# Antibody mutations against a bacterial response regulatory domain

A helical glutamate, its negative charge set among leucines, marked the site on the target, a bacterial response regulatory domain-containing protein. The binder was an antibody Fv. All structures and binding effects described here were computed and would need confirming by experiment.

Target sequence: MSQKILVVDDCRLTREITRDMLDEAGFEVVTAECALSANPLIEASPPPDLILMDVVLPDVSGDRKARRMKSREVSRTIPVVLISTKPRDELRRLARQSGADGFLQKPLSRSLLLEEINRLLSS

Starting design: VH: QVQLQESGPGLVKPSQTLSLTCSFSGFSARLRGMGVGWIRQPSGKGLEWLAHILPLGIKFYNPSLKSRLTISKDTSKNQVSLKITSVTAADTAVYFCAHQNKFEPFFKYWGQGTLVTVSS VL: DIQMTQSTSSLSASVGDRVTITCRASQSVYSYLNWYQQKPGKAVKLLIYYASSLSSGVPSRFSGSGSGTDYTLTISSLQQEDFATYFCQQIYFDNRTFGQGTKLEIK

Predicted complex (target, then binder):
């Protein structure tokens, strides 16, 4: 079975572009518009193999969502990559503080996105 | 310390296929978790990225050379190979392989390079 | 195609100097820019990745800065082992272009 990536981002265009990049690479993609609507997908059986989480979400910031996920047994082991337009040093700090497994600065490049996903899923 | 070793033919005639191999010491299990790339440098000139293969087998090629390049990985031999078809004098260069580890970006660890000359 | 320009091909400096090497992209590369050091007879060494992150094992006198199209490598107090050629590389666009290099020479 193909590996499943959850994309959490409130921008429809961003979700579609990211889906296209991941579909082309052979991943199964599911999407959510906010932290709340991501919950049933995170808690699904089977859960996503990796989550791309935008930091700026309409309800709860992605770094706070990632922190909560890492505190819960059901979601603790799912790799989380934070995505943001924030400066790279700030994004690194947010990832460290939240326990996120990686981070990427927007706008995303297809090759850099796939490199980060491959890095985290090939361990 | 990371150890990479390029091997290649030294001399290749125009129109032939250039084949290069990158070998890694002490990394048989870790090659599955690392990206590996190829870069070249013509004499007295700058560096040119050629190709990169990701841990799970996804490949990227320099678009200007894509039709001539093939990168492949043999994890049982702990090796990555690059082929360049239809070579010309413009392909004369020192060829480097390099890799990244799990936590750091591209090309952290480079080989010493191997010279390939294309001459009739 | 995106071009990476290091406007200075050669730079002379003395030990102890503060040295700045610049790199300009023809389009924004969104801080996806690396710096490398090359010495004759030695393996190429990654110094800075993603514009400003110091690679492990690299001395803290090296720093990177910049955004958009303009990027800078700084050596705060030049040491004898720092005389080398320095390359920038963008990794945002598919051709992953290197700059042509800046050779740092002893004055």
């Amino acid at each position: 079975m193909s590996q499943k990536i959850l994309v959490v981002d409130d921008c429809r265009l961003t979700r579609e572009i990211t889906r296209d990049m991941l579909d082309e690479a052979g991943f199964e993609v599911v999407t959510a518009e906010c932290a709340l609507s991501a919950n049933p997908l995170i808690e699904a059986s089977p859960p996503p193999d990796l989550i791309l989480m935008d930091v700026v979400l309409p309800d709860v910031s992605g770094d706070r969502k990632a922190r909560r996920m890492k505190s819960r047994e059901v979601s603790r082991t799912i790799p989380v990559v934070l995505i943001s337009t924030k400066p790279r040093d700030e994004l690194r700090r947010l990832a460290r503080q939240s326990g996120a497994d990686g981070f990427l600065q927007k706008p995303l490049s297809r090759s850099l996105l796939l490199e980060e996903i491959n890095r985290l899923l090939s361990s | 310390q990371v150890q990479l070793q390029e091997s290649g033919p030294g001399l290749v005639k125009p129109s032939q296929t250039l084949s290069l191999t990158c070998s890694f010491s002490g990394f048989s299990a870790r090659l599955r978790g690392m990206g590996v790339g190829w870069i070249r440098q013509p004499s007295g000139k700058g560096l040119e990225w050629l190709a990169h293969i990701l841990p799970l087998g996804i490949k990227f090629y320099n678009p200007s050379l894509k039709s001539r390049l093939t990168i492949s990985k043999d994890t049982s031999k702990n090796q990555v190979s690059l082929k360049i078809t239809s070579v010309t004098a413009a392909d004369t260069a020192v060829y480097f392989c390099a890799h990244q580890n799990k936590f750091e970006p591209f090309f952290k660890y480079w080989g010493q390079g191997t010279l390939v000359t294309v001459s009739s | 195609d995106i071009q990476m320009t290091q406007s200075t091909s050669s730079l002379s400096a003395s030990v102890g100097d503060r040295v700045t090497i610049t790199c300009r992209a023809s389009q924004s590369v969104y801080s996806y820019l690396n710096w490398y050091q090359q010495k004759p007879g030695k393996a190429v060494k990654l110094l800075i990745y993603y514009a400003s992150s110091l690679s492990s094992g690299v001395p803290s006198r090296f720093s990177g800065s910049g955004s958009g199209t303009d990027y800078t490598l700084t050596i705060s107090s030049l040491q004898q082992e720092d005389f080398a050629t320095y390359f920038c590389q963008q990794i945002y666009f598919d051709n992953r272009t290197f700059g042509q290099g800046t050779k740092l020479e002893i004055k």

Residues were numbered sequentially along each chain. At the start, that glutamate, target Glu115, lay against heavy-chain His52 and Leu54 and formed a salt bridge with light-chain Arg96. Each step was built on and compared with the incumbent, the best design so far.

## 1. Heavy-chain Ser28Pro

Ser28Pro in CDR-H1 left predicted binding about the same and was not kept. Neither residue touched the target steadily, and new contacts elsewhere, including heavy-chain Ile58 against target Phe27, brought no clear benefit.

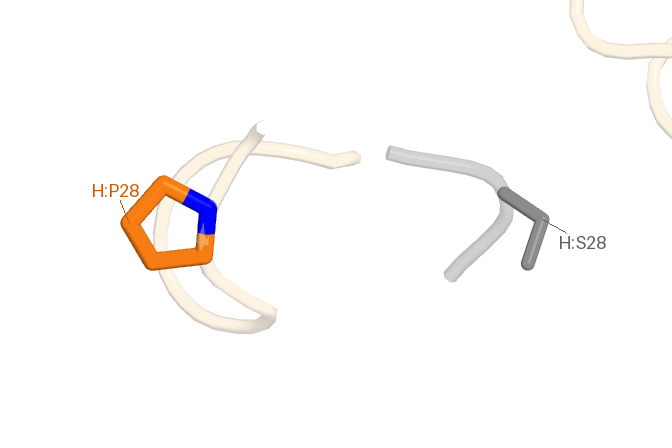
Heavy-chain Ser28Pro, with the old side chain (gray) overlaid on the new (orange); target residues, blue in close-ups, were too distant to draw. Throughout, dashed lines are the polar contacts of just the one model drawn; the text counts only contacts that most of the models share.

## 2. Heavy-chain Leu56Arg

With Leu56Arg in CDR-H2, the antibody was predicted to bind far worse, and the incumbent stood. Leucine had rested against target Asn118 and Ser122, its backbone hydrogen-bonded to Asn118. The variant could not be placed reliably, perhaps because a long, charged side chain fitted poorly against this helix end.

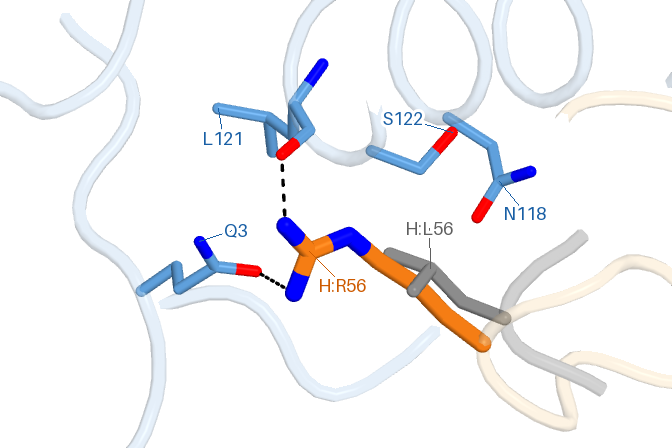
Heavy-chain Leu56Arg beside target Gln3, Asn118, Leu121 and Ser122.

## 3. Heavy-chain Ile58Trp and light-chain Tyr92Val

Pairing Ile58Trp in CDR-H2 with Tyr92Val in CDR-L3 made predicted binding much worse, and both were dropped. Isoleucine had only grazed target Ala25, Leu114 and Asn118, while tyrosine had lain against target Ser109. Without a dependable model of the new complex, neither added bulk nor the lost ring could be singled out.

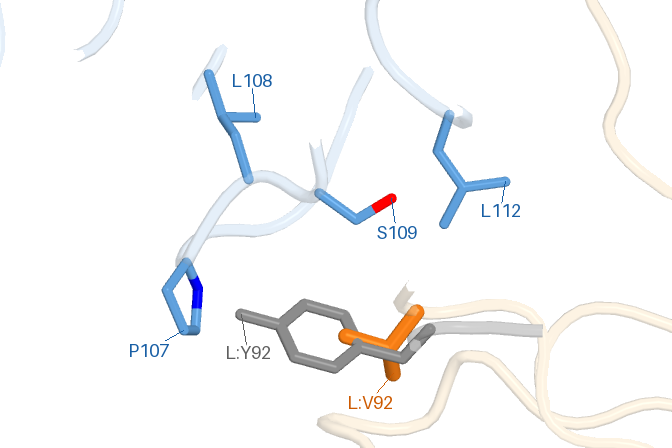
Light-chain Tyr92Val, overlaid on the earlier pose, near target Pro107, Leu108, Ser109 and Leu112.

## 4. Light-chain Tyr92Asn

The Tyr92Asn variant was predicted to bind far worse and was discarded. Its binding geometry was uncertain, but this step isolated the position. Small, polar asparagine probably could not replace the broad ring against target Ser109.

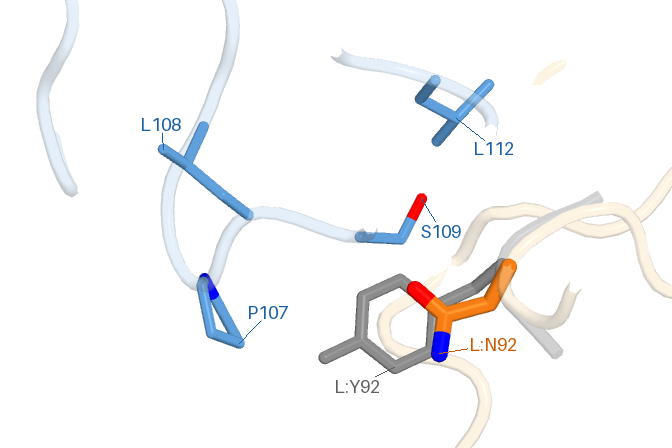
Light-chain Tyr92Asn near target Pro107, Leu108, Ser109 and Leu112.

## 5. Heavy-chain Val36Ile

Val36Ile in CDR-H1 made little difference to predicted binding, so the incumbent remained. Neither side chain held a target contact. A hydrogen bond from heavy-chain Gln100 to target Glu115 appeared, among other distant changes, without evident advantage.

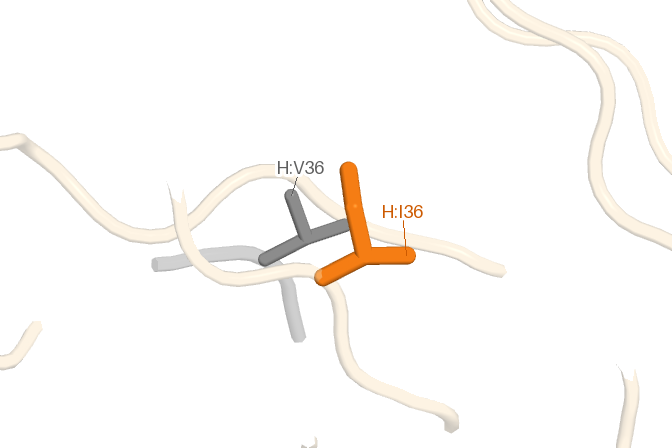
Heavy-chain Val36Ile, with no target residue near enough to show.

## 6. Heavy-chain Phe103Pro and light-chain Tyr50Trp

The design combining Phe103Pro in CDR-H3 with Tyr50Trp in CDR-L2 was predicted to bind better and became the incumbent. Tryptophan preserved the packing against target Arg88 and added a hydrogen bond to it through its own backbone. Light-chain Asp94 gained a salt bridge with target Arg110. Heavy-chain position 103 had no stable contact before or after, although proline may have stiffened the loop. Neither mutation could be credited alone.

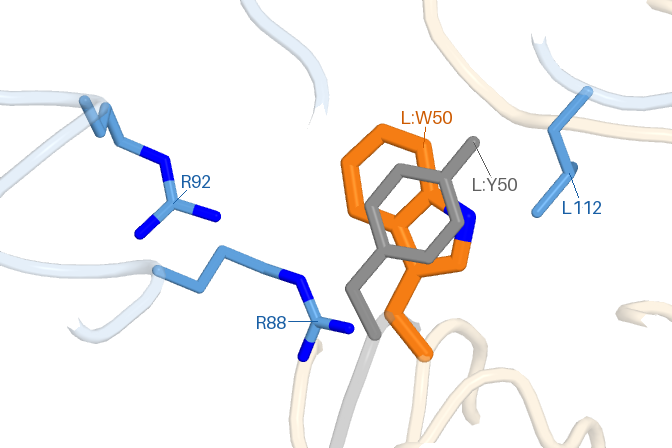
Light-chain Tyr50Trp with target Arg88, Arg92 and Leu112.

## 7. Heavy-chain Lys102Gln and light-chain Trp50Tyr

Lys102Gln in CDR-H3 and the reversion Trp50Tyr together improved predicted binding, and both were carried forward. Glutamine lay against target Arg119 as lysine had, plausibly with less charge repulsion. The restored tyrosine stayed against target Arg88, trading the backbone hydrogen bond for a bond to target Gln105. Either change might have outweighed the lost contact between heavy-chain Phe106 and target Glu115.

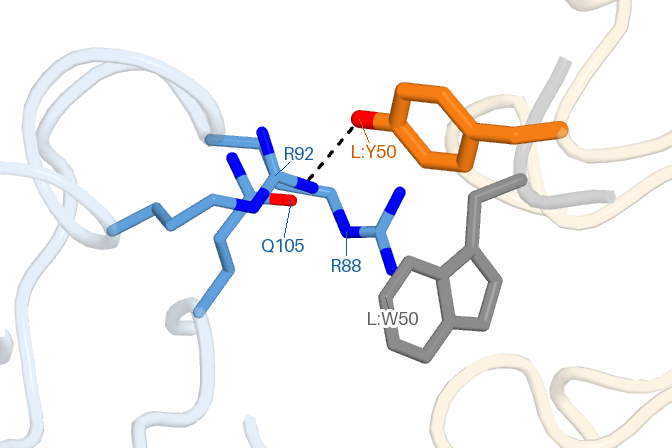
Light-chain Trp50Tyr with target Arg88, Arg92 and Gln105.

## 8. Heavy-chain Phe60Leu

Phe60Leu in CDR-H2 gave a design predicted to bind worse, leaving the incumbent in place. Phenylalanine had covered target Ser111 and Leu114, whereas leucine met Ser111 and Glu115, giving up a hydrophobic partner. Hydrogen bonds from heavy-chain Gln100 to target Glu115 and from light-chain Tyr50 to target Gln105 also disappeared, which may have contributed.

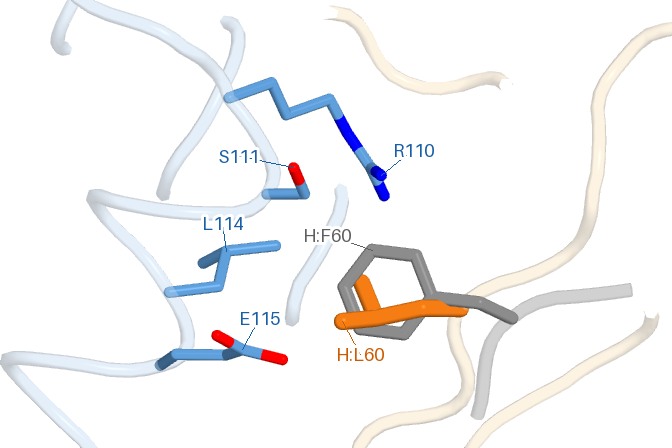
Heavy-chain Phe60Leu beside target Arg110, Ser111, Leu114 and Glu115.

## 9. Heavy-chain Val36Ile and Phe60Leu, light-chain Ser55Gln and Asn95Ser

Val36Ile and Phe60Leu returned alongside Ser55Gln in CDR-L2 and Asn95Ser in CDR-L3. This combination was predicted to bind better, and all four were kept. Only the leucine touched the target steadily, meeting Glu115 instead of Ser111 and Leu114, so contacts did not explain the gain. Since neither heavy-chain mutation had helped alone, the light-chain changes or a joint effect seemed likelier causes.

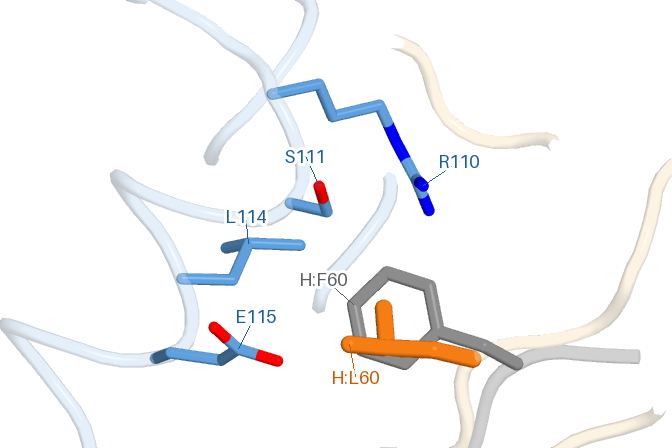
Heavy-chain Phe60Leu with target Arg110, Ser111, Leu114 and Glu115.

## 10. Heavy-chain Gln100Leu

With Gln100Leu in CDR-H3, the antibody was predicted to bind better and replaced the incumbent. A hydrogen bond to target Glu115 gave way to packing against that residue, whose methylene groups can suit a nonpolar neighbour. Heavy-chain Gln102 now touched the glutamate and bonded to its backbone, while the backbone of heavy-chain Gly33 bonded to target Ser122. This fit apparently outweighed a lost hydrogen bond between light-chain Arg96 and target Ser111.

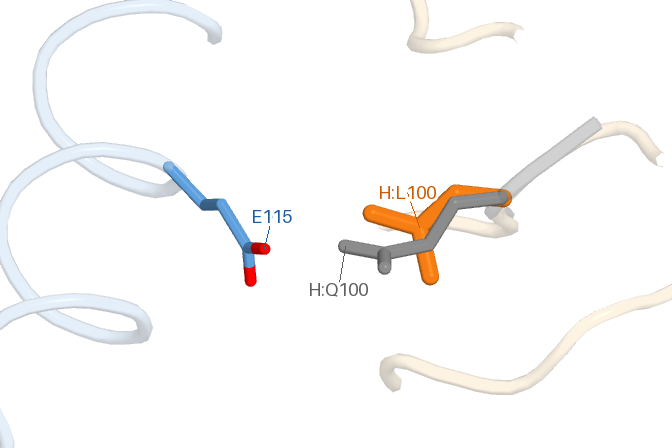
Heavy-chain Gln100Leu beside target Glu115.

## 11. Heavy-chain Leu60Tyr

Leu60Tyr made predicted binding far worse and was rejected. Tyrosine kept the contact with target Glu115, hydrogen-bonded to it and reached target Ser111. However, heavy-chain His52 lost its hydrogen bond to Glu115, as did heavy-chain Gly33 to target Ser122 and light-chain Tyr32 to target Gln105. Because phenylalanine had been tolerated earlier, the hydroxyl or the changed surroundings seemed more suspect than the ring itself.

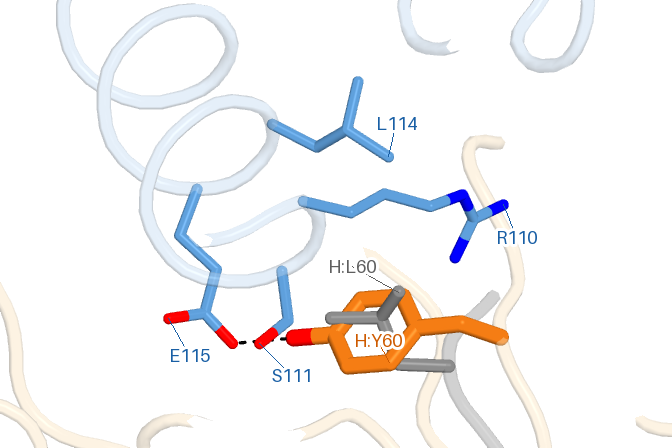
Heavy-chain Leu60Tyr beside target Arg110, Ser111, Leu114 and Glu115.

## 12. Light-chain Tyr32Ile, Tyr50His, Tyr92His and Arg96Lys

A variant carrying Tyr32Ile, Tyr50His, Tyr92His and Arg96Lys across the light-chain CDRs was predicted to bind worse and was set aside. Ile32 still touched target Leu112 but lacked tyrosine's hydrogen bonds to target Arg88 and Gln105. His50 bonded to Arg88 instead of Gln105. His92 held onto target Ser109, with packing replacing the bond to the backbone of target Pro107, and Lys96 preserved the salt bridge to target Glu115. Losing the Gln105 bonds was a plausible cause, though not isolated.

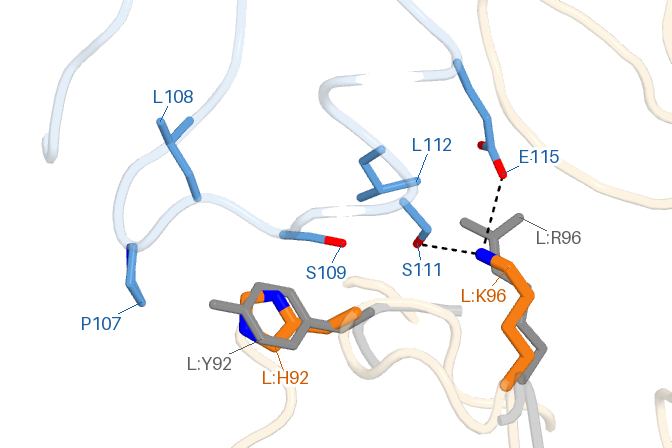
Light-chain Tyr92His and Arg96Lys near target Pro107, Ser109, Ser111 and Glu115.

## 13. Heavy-chain Gly33Ser, His52Asn and Glu104Val, light-chain Tyr50Trp

Together, Gly33Ser, His52Asn, Glu104Val and Tyr50Trp weakened predicted binding, and none was retained. Valine in CDR-H3 removed glutamate's salt bridges with target Arg88 and Arg92. Serine lost the bond to target Ser122 and tryptophan the bond to target Gln105, while asparagine still bonded to target Glu115. Lost charge pairing probably mattered, but its share was unknown.

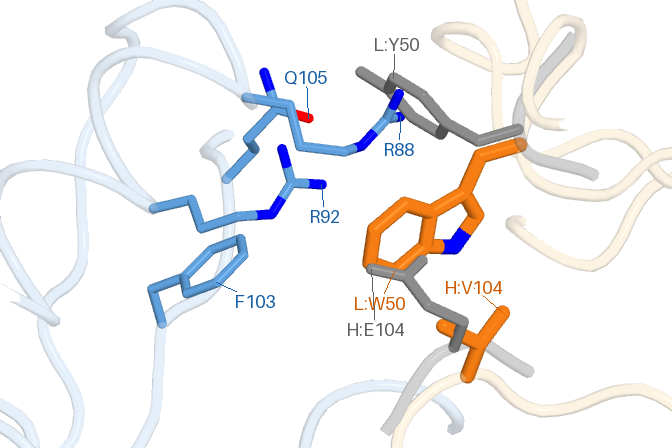
Light-chain Tyr50Trp and heavy-chain Glu104Val near target Arg88, Arg92, Phe103 and Gln105.

## 14. Heavy-chain Pro105Asn and light-chain Tyr50Gly

After Pro105Asn in CDR-H3 and Tyr50Gly in CDR-L2, the design was predicted to bind worse, so the incumbent stayed. Asparagine touched target Leu112 as proline had, but glycine scarcely reached target Arg88 and offered nothing to target Gln105. Heavy-chain Glu104 also lost its salt bridge to Arg88. The missing ring, a looser loop or both may have been responsible.

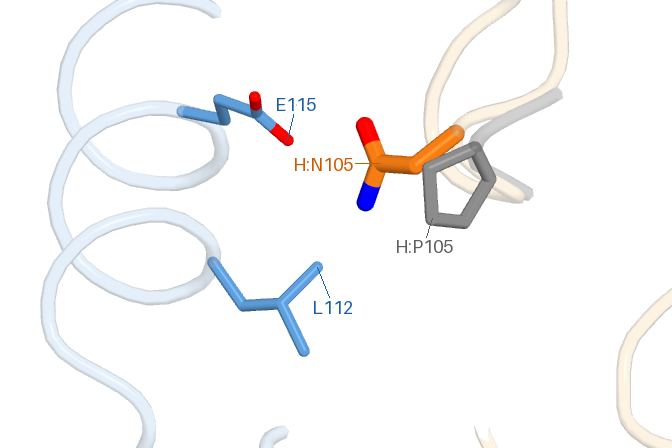
Heavy-chain Pro105Asn with target Leu112 and Glu115.

## 15. Heavy-chain Gly33Leu, Leu56Asn, Ile58His and Leu60Tyr

Combining Gly33Leu, Leu56Asn, Ile58His and Leu60Tyr produced a design predicted to bind far worse, which was not adopted. Heavy-chain Leu56 had covered target Asn118, Leu121 and Ser122, and heavy-chain Ile58 had met target Phe27 and Asn118. No trustworthy pose emerged for the variant. Polar replacements may have suited this partly hydrophobic patch poorly, although Leu60Tyr alone had already been very costly.

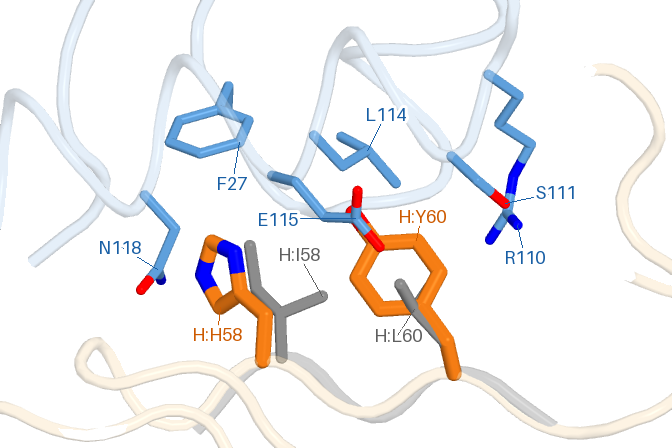
Heavy-chain Leu60Tyr and Ile58His, overlaid on the earlier pose, near target Phe27, Ser111, Leu114, Glu115 and Asn118.

## The final design and the target's preferences

The incumbent from step 10 was the best overall, predicted to bind far better than the start through a confidently modelled interface. It carried heavy-chain Val36Ile, Phe60Leu, Gln100Leu, Lys102Gln and Phe103Pro, with light-chain Ser55Gln and Asn95Ser.

Final design: VH: QVQLQESGPGLVKPSQTLSLTCSFSGFSARLRGMGIGWIRQPSGKGLEWLAHILPLGIKLYNPSLKSRLTISKDTSKNQVSLKITSVTAADTAVYFCAHLNQPEPFFKYWGQGTLVTVSS VL: DIQMTQSTSSLSASVGDRVTITCRASQSVYSYLNWYQQKPGKAVKLLIYYASSLQSGVPSRFSGSGSGTDYTLTISSLQQEDFATYFCQQIYFDSRTFGQGTKLEIK

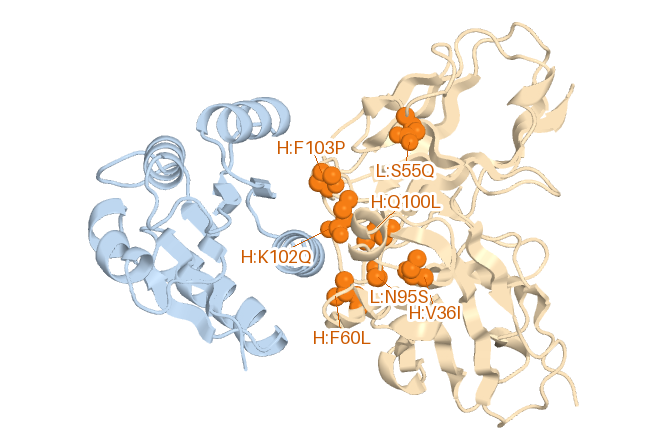
The final complex, with the target pale blue, the binder pale orange and side chains differing from the start as orange spheres.

The predictions favored surrounding target Glu115 with both polar partners (heavy-chain His52 and Gln102, light-chain Arg96) and nonpolar packing, particularly heavy-chain Leu100. Near the target's arginines, favored designs carried acidic or neutral residues: heavy-chain Glu104 at Arg88 and Arg92, light-chain Asp94 at Arg110, and heavy-chain Gln102 and Pro103 at Arg119. They also kept aliphatic side chains at heavy-chain positions 56 and 58, around target Asn118, and tyrosines at light-chain positions 32, 50 and 92, along target Arg88 and the stretch from Gln105 to Leu112.

Single mutations argued against arginine at heavy-chain 56, tyrosine at heavy-chain 60 and asparagine at light-chain 92, while leucine at heavy-chain 60 was favored only as part of a combination. Grouped mutations suggested, less firmly, avoiding changes that sacrificed the hydrogen bonds to target Gln105 or the salt bridges to target Arg88 and Arg92.